# Mutating an antibody Fv against a bacterial DUF2004 protein

The target was a bacterial DUF2004 domain-containing protein: MAKYGVILKLSYKGKAIEEADVPIIVDALDLEEVLRTLEEDREIQIELEDFASQNYGELEFDAWKPIKIFQFILTEDGDIDEDNEPNVVWEV

The starting Fv, numbered sequentially along VH and along VL: VH: EVQLVESGGGVVQPGRSLRLSCAASGFTLENYAMHWVRQAPGKGPEWVAVIDAFNNITHSADSVKGRFTISRDNSFNTLYLQMNSLGPEDTAVYYCARQKPGWIGYGGYRALYFWGQGTLVTVSS VL: QSVLTQPPSVSGAPGQRVTISCTGSSSNIDAGNSFHWYQQLPGRAPKLLIFDNNKRRSGVPDRFSGSKSGTSASLAITGLQTEDEAYYYCQSVLADGKTLVFGGGTKVTVL

A model of the two together, with the target as the first chain:
Amino acid sequence: MAKYGVILKLSYKGKAIEEADVPIIVDALDLEEVLRTLEEDREIQIELEDFASQNYGELEFDAWKPIKIFQFILTEDGDIDEDNEPNVVWEV
Amino acid sequence: EVQLVESGGGVVQPGRSLRLSCAASGFTLENYAMHWVRQAPGKGPEWVAVIDAFNNITHSADSVKGRFTISRDNSFNTLYLQMNSLGPEDTAVYYCARQKPGWIGYGGYRALYFWGQGTLVTVSS
Amino acid sequence: QSVLTQPPSVSGAPGQRVTISCTGSSSNIDAGNSFHWYQQLPGRAPKLLIFDNNKRRSGVPDRFSGSKSGTSASLAITGLQTEDEAYYYCQSVLADGKTLVFGGGTKVTVL
Repeated sequence: MAKYGVILKLSYKGKAIEEADVPIIVDALDLEEVLRTLEEDREIQIELEDFASQNYGELEFDAWKPIKIFQFILTEDGDIDEDNEPNVVWEV
Repeated sequence: EVQLVESGGGVVQPGRSLRLSCAASGFTLENYAMHWVRQAPGKGPEWVAVIDAFNNITHSADSVKGRFTISRDNSFNTLYLQMNSLGPEDTAVYYCARQKPGWIGYGGYRALYFWGQGTLVTVSS
Repeated sequence: QSVLTQPPSVSGAPGQRVTISCTGSSSNIDAGNSFHWYQQLPGRAPKLLIFDNNKRRSGVPDRFSGSKSGTSASLAITGLQTEDEAYYYCQSVLADGKTLVFGGGTKVTVL
């Protein structure tokens, strides 16, 4: 199981919302599972709404999509290795 | 190797302005929330401001709101603090710090993992 | 009127255990907020030791441990060593989720 960092672009009525991207961790076996999770996980909307409310105020959005995905390097304890920059493994 | 190097400190008169820089190396600045934290002589740290990862949304302490502006230039991998209307109460060592990733599902929210060595700002008449 | 209150100093002999309290104001600190701890050696920047109440930064010895109870936190150092002599700061986020606050610091002296 690896940890992936995903940058999600939010949109409203088909228009991307500038400067309101959302970073989320997805635990997955591989990139294909990351992408599937982002499409199928109903809990993601709740997490995005909470993050946006805390960081962007009253922001209305109705869709999101990945624009950049990192694969993190982990420490022995399974935490993200802060001393090493993660690899970009996918980008639009 | 992650490094943060602050510069731009010095002695200034009250009412003047300074701009601090924090040169980042070993990582892509845009991917991390970045902070300024100051520490007056003999006192504990005081948080000043943050600019969040991937966007340019900022928050600042009430004590500096309207006077200080945090910003960054991702093409030069450099963080800035514009400090206006300086007073004696702003005298401190100013540190830049890299936050642990502020990602949904990752802990360490607003924990400051890497710190520079600081630059001294003295506001004196 | 500190949001996070720490004792100004604690001391112990080598090998002993010391604890540092960090008492949060319940009006400013949400009970669900996490606490982080920093060590600052003389003339140096603070260094993260403990995050999320009880998680050690990679490379921090397990003789450092943290805990939380409501709006308060505690850092424990067991097997105290001379190199542990430093200032220690707790840190949290105010109820607004945006403002970071630090305690005033605790000087640990090794006798």

Every structure and binding outcome here was predicted from a model, not measured.

Step 1. Asparagine in place of VH Gly108 pushed predicted binding sharply upward, and this variant replaced the starting design as the reference. Neither residue at this CDR-H3 position held a steady contact, but elsewhere VH Ile57 gained packing against target Asn55, and VL Lys55 formed a salt bridge with target Asp79. Replacing a flexible glycine may have helped indirectly by steadying the loop.

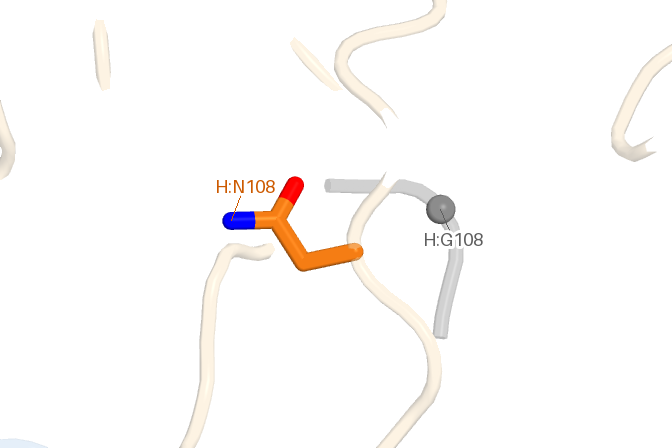
Asparagine (orange) in place of VH Gly108 (gray), with no target residue (blue in other close-ups) near enough to draw. In every panel, a dashed line is a polar contact in that particular model; the text counts only contacts that most of the models share.

Step 2. Checked in silico, tyrosine in place of VH Lys100 looked like a downgrade and was dropped. The ring still lay against target Glu82 but could not reproduce the lysine's salt bridge. Its CDR-H3 neighbors also lost packing against target Ile24, Ile25 and Phe51, suggesting that the charge pair helped seat the loop.

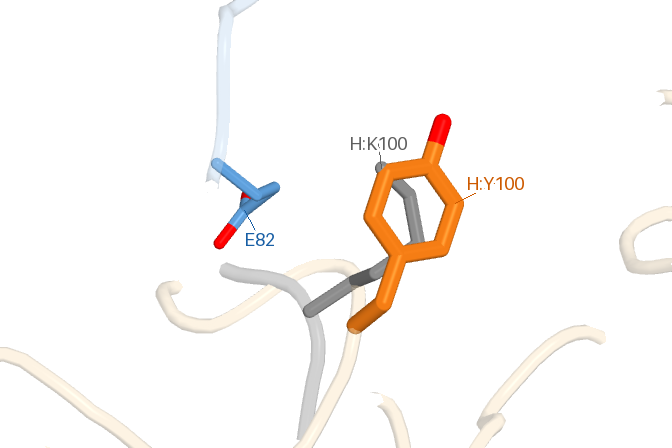
Tyrosine in place of VH Lys100, beside target Glu82.

Step 3. Lysine in place of VH Asn55, with tyrosine in place of VL Lys55, was predicted to be highly detrimental, so the reference stood. The CDR-H2 asparagine had hydrogen-bonded to target Tyr56, and the CDR-L2 lysine had paired with target Asp79. The variant could not be placed reliably on the target, and neither mutation could be blamed alone.

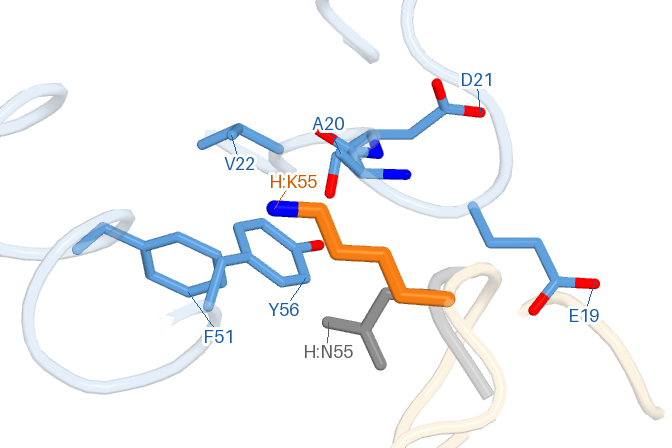
Lysine in place of VH Asn55, laid onto the earlier pose near target Glu19, Asp21, Phe51 and Tyr56.

Step 4. Applied to the reference, threonine in place of VH Arg98 disfavored modeled binding and was discarded. From the base of CDR-H3, arginine had held target Glu82 through both a salt bridge and a hydrogen bond to its backbone. Short, neutral threonine made no lasting contact, the pose shifted, and VH Phe54 came away from target Pro23.

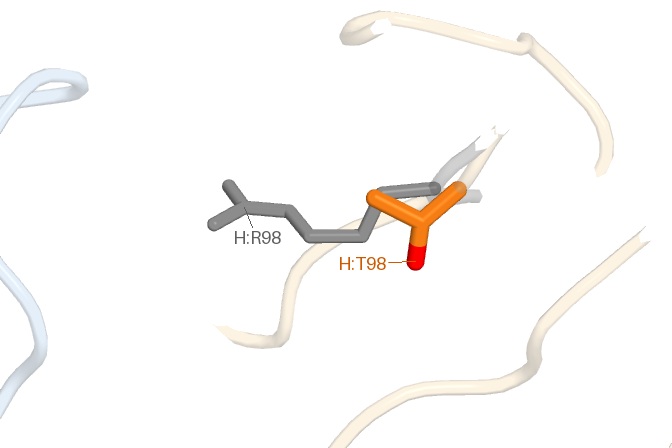
Threonine in place of VH Arg98, with the old binder laid onto the new pose and no target residue close enough to draw.

Step 5. Methionine in place of VH Asn55 would probably have compromised binding, according to the model, so asparagine stayed. The mutation traded a hydrogen bond to target Tyr56 for packing against target Phe51 and Tyr56. Even beside aromatic rings, a polar contact was apparently worth more here than extra hydrophobic surface.

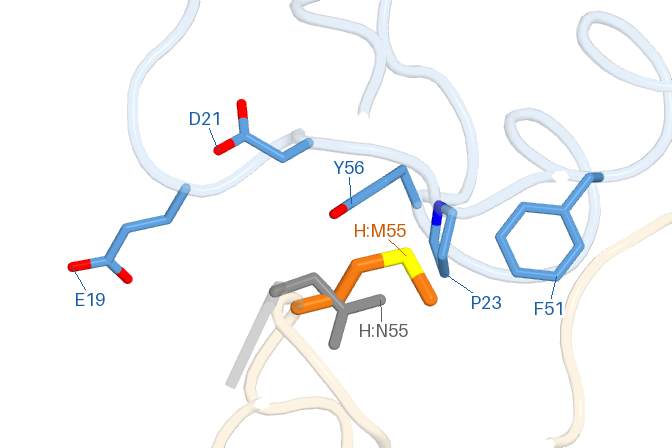
Methionine in place of VH Asn55, near target Glu19, Asp21, Phe51 and Tyr56.

Step 6. Phenylalanine in place of VH Ile104 drove predicted binding steeply downward and was rejected. This CDR-H3 isoleucine had made backbone-to-backbone hydrogen bonds with Pro23 and Ile25 on a target strand while nestling against target Ile24, Glu47 and Phe51. No trustworthy pose emerged for the variant, perhaps because the rigid ring was too bulky to let the backbones meet.

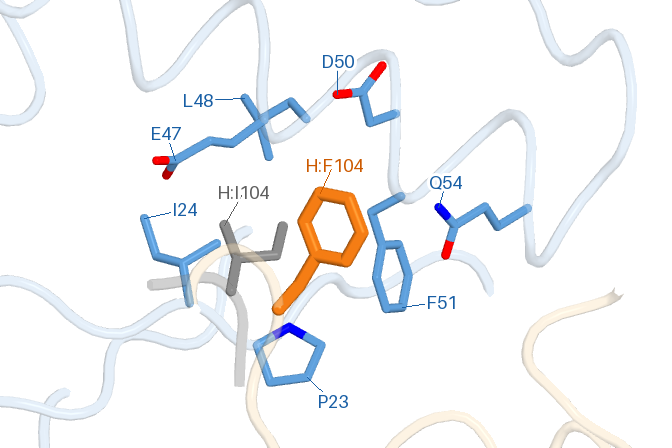
Phenylalanine in place of VH Ile104, among target Pro23, Ile24, Glu47 and Phe51.

Step 7. Valine in place of VH Gly105 looked like a downgrade in silico and was set aside. Glycine had only grazed target Ile25, and valine found no steady partner. The flanking VH Ile104 and Tyr106 lost packing against target Phe51 and Ile25, respectively, so a branched side chain may have distorted this stretch of CDR-H3.

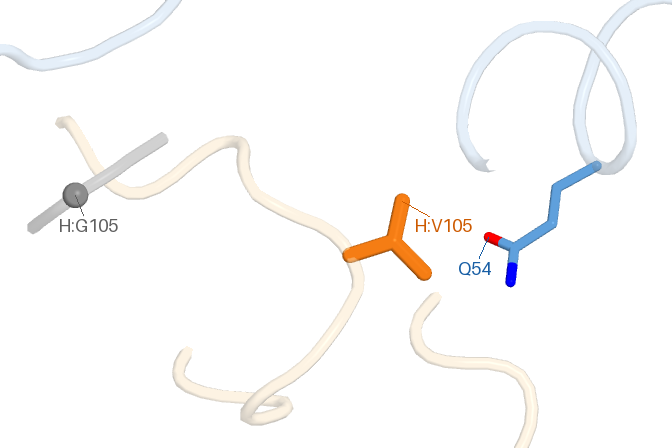
Valine in place of VH Gly105, near target Gln54, with the old binder laid onto the new pose.

Step 8. Glutamate in place of VH Gln99, with leucine in place of VH Ile104, was predicted to be detrimental, and neither was kept. Leucine preserved isoleucine's backbone bonds and packing partners, while glutamate lost only a faint contact with target Glu82. The contacts did not explain the decline, though repulsion between the glutamates or a subtly poorer leucine fit was possible.

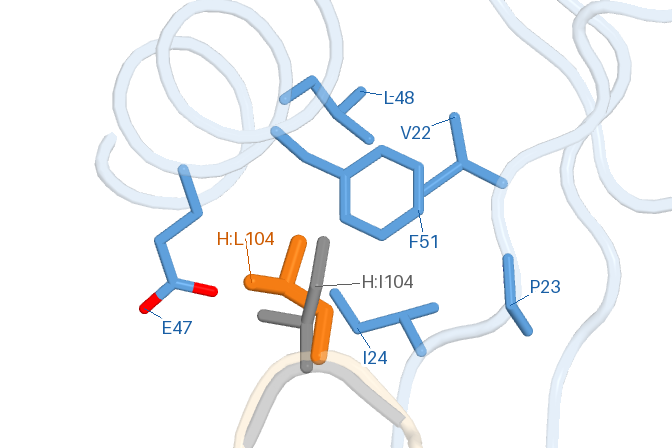
Leucine in place of VH Ile104, among target Pro23, Ile24, Glu47 and Phe51.

Step 9. Applied together, leucine in place of VH Phe54 and histidine in place of VH Arg98 strongly disfavored computed binding, leaving the reference unchanged. The CDR-H2 ring had covered target Ile7 and Pro23, and arginine had gripped target Glu82. The variant's pose was too uncertain to read. Shorter, mostly neutral histidine was unlikely to sustain the salt bridge, but the missing ring may also have mattered.

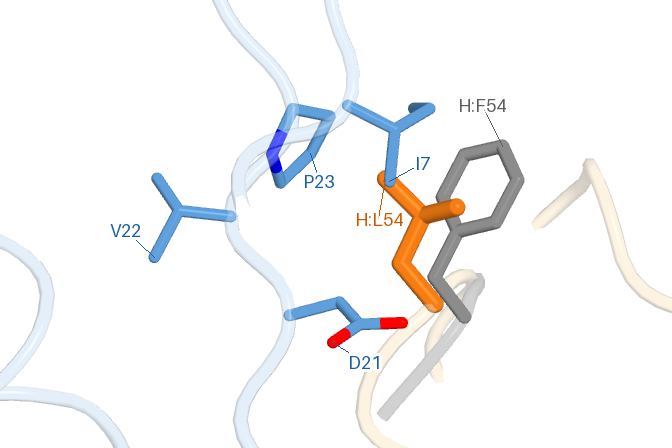
Leucine in place of VH Phe54, laid onto the earlier pose near target Ile7, Asp21, Val22 and Pro23.

Step 10. Isoleucine in place of VH Asn31, with glycine in place of VH Asn56, was expected to improve binding, and both entered the reference. In CDR-H1, asparagine had merely brushed target Phe70 and Glu85, whereas isoleucine packed against both. In CDR-H2, glycine gave up a marginal contact with target Glu19. Nonpolar packing on the target ring was a plausible benefit, but neither mutation was tested alone.

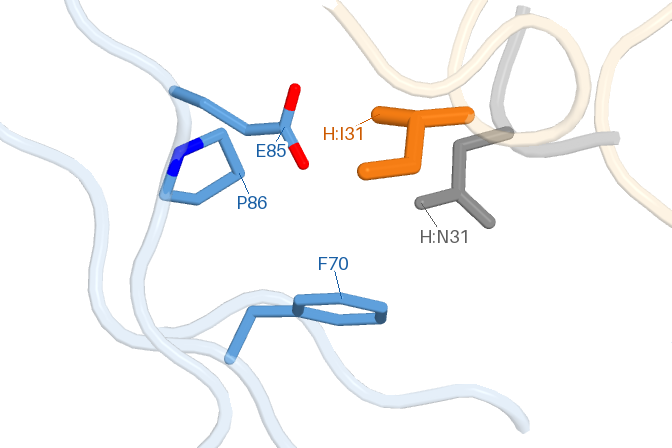
Isoleucine in place of VH Asn31, beside target Phe70, Glu85 and Pro86.

Step 11. Phenylalanine in place of VH Arg98 pushed predicted binding far downward, so arginine remained. Both of its bonds to target Glu82 vanished, and other CDR-H3 residues lost packing against target Val22, Ile80 and Glu82. With both a small polar residue and a large aromatic one faring poorly, the position seemed to need arginine's charge and reach.

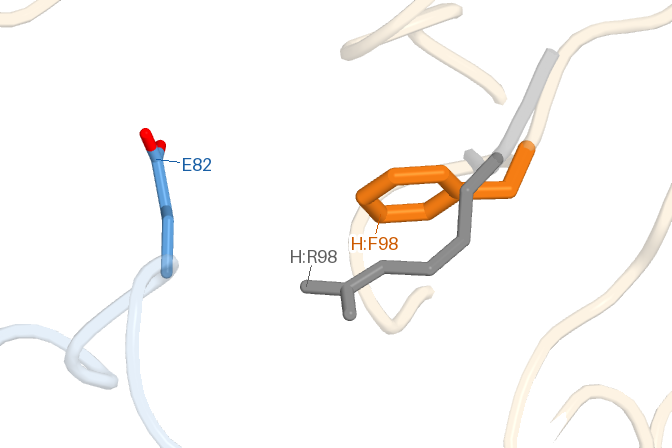
Phenylalanine in place of VH Arg98, beside target Glu82.

Step 12. Rechecked in silico on the newer reference, tyrosine in place of VH Lys100 looked like a major downgrade and was again dropped. Packing against target Glu82 survived without the salt bridge, and VH Asn55 lost a hydrogen bond it had by then formed with the backbone of target Asp21. Added packing between VL Lys55 and target Asp79 evidently did not compensate.

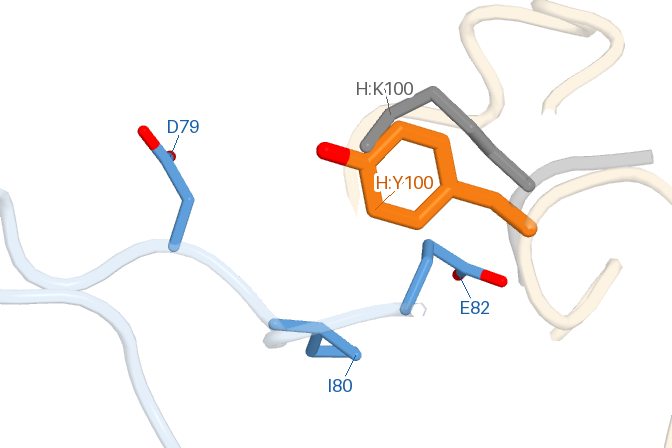
Tyrosine in place of VH Lys100, near target Asp79, Ile80 and Glu82.

Step 13. Valine in place of VH Ile57 was predicted to be detrimental and was not retained. The CDR-H2 isoleucine had rested against Phe51, Asn55 and Tyr56 on the target's helical surface. Valine, one carbon smaller, apparently could not reach them steadily, and the bond between VH Asn55 and target Asp21 also disappeared.

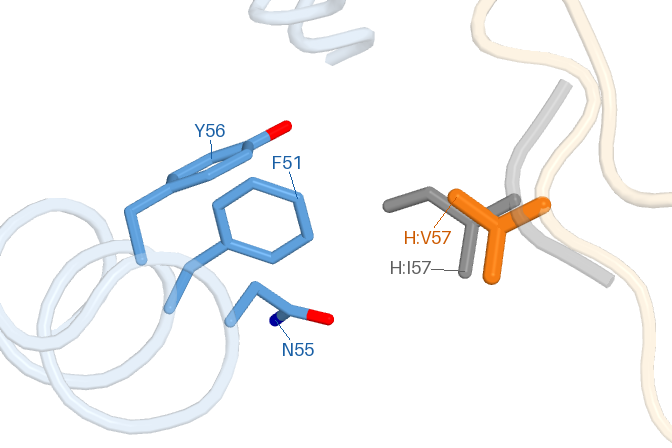
Valine in place of VH Ile57, facing target Phe51, Asn55 and Tyr56.

Step 14. Applied to the reference, asparagine in place of VH Ile31 and tyrosine in place of VH Asn108 strongly disfavored modeled binding, and both were discarded. The restored asparagine exchanged packing against target Phe70 and Glu85 for a hydrogen bond to that glutamate. VH position 108 still had no steady partner, so any effect there was presumably indirect, and the two contributions could not be separated.

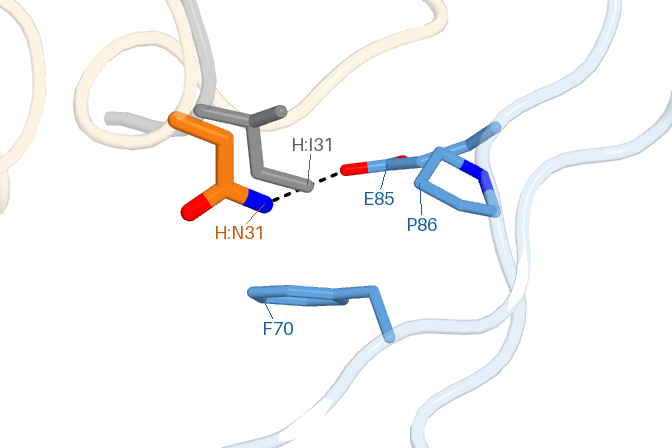
Asparagine in place of VH Ile31, beside target Phe70, Glu85 and Pro86.

Step 15. Glutamate in place of VH Gly105, with phenylalanine in place of VH Tyr113, was expected to compromise binding severely, so the reference held. Glutamate made no stable contact, and phenylalanine still leaned on target Glu82. However, VH Lys100 lost its salt bridge, and VH Pro101 left target Ile80. Either the added negative charge near an acidic target or the missing hydroxyl could have unsettled CDR-H3.

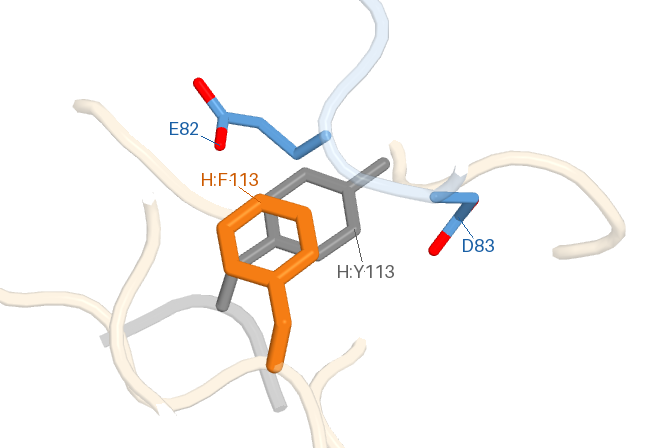
Phenylalanine in place of VH Tyr113, beside target Glu82 and Asp83.

Step 16. Valine in place of VH Pro101 pushed predicted binding upward and joined the reference. Valine kept proline's contact with target Ile80, added target Phe72, and hydrogen-bonded through its backbone to target Glu82, plausibly using the amide hydrogen that proline lacks. These gains apparently outweighed the lost packing of VH Ile104 against target Val22 and VH Phe114 against target Glu82.

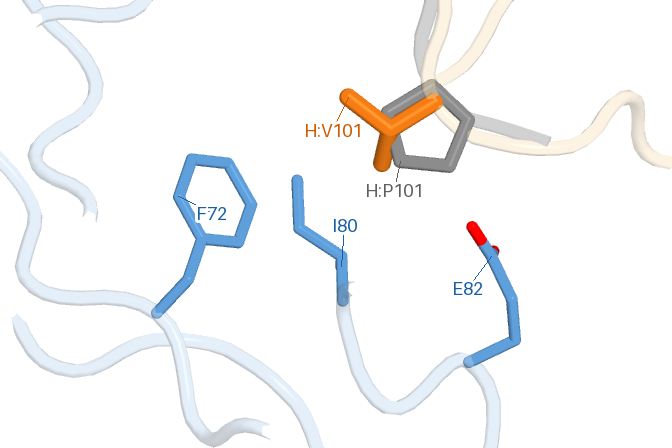
Valine in place of VH Pro101, near target Phe72, Ile80 and Glu82.

The best design carried VH Ile31, Gly56, Val101 and Asn108, and was predicted to bind far better than the start: VH: EVQLVESGGGVVQPGRSLRLSCAASGFTLEIYAMHWVRQAPGKGPEWVAVIDAFNGITHSADSVKGRFTISRDNSFNTLYLQMNSLGPEDTAVYYCARQKVGWIGYGNYRALYFWGQGTLVTVSS VL: QSVLTQPPSVSGAPGQRVTISCTGSSSNIDAGNSFHWYQQLPGRAPKLLIFDNNKRRSGVPDRFSGSKSGTSASLAITGLQTEDEAYYYCQSVLADGKTLVFGGGTKVTVL

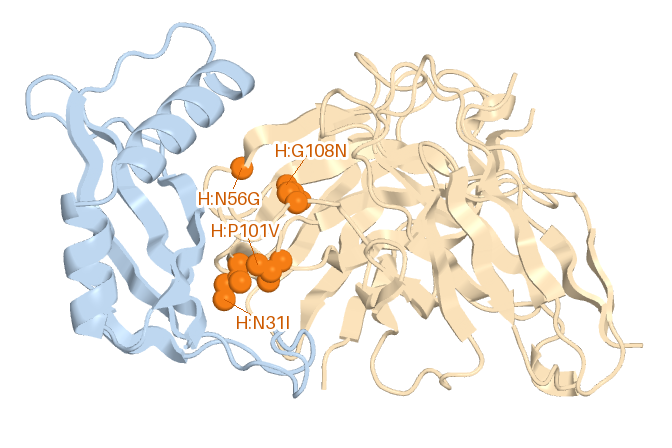
The final complex, with the target pale blue, the binder pale orange and the side chains changed from the start as orange spheres.

The predictions favored a binder led by CDR-H3, with positively charged VH Arg98 and Lys100 holding target Glu82 and VH Val101 offering nonpolar packing and a free backbone amide. VH Ile104 paired with the target strand, beside the extensive aromatic contacts of VH Trp103 and Tyr106, which were never varied. Around this core, the favored designs had hydrophobic VH Ile31, Phe54 and Ile57, hydrogen-bonding VH Asn55, and VL Lys55 opposite target Asp79, while VH Gly105 and Asn108 seemed to support loop shape. The predictions argued against removing either positive charge at target Glu82, enlarging VH positions 104 or 105, shortening VH Ile57, or trading the hydrogen bond of VH Asn55 for packing.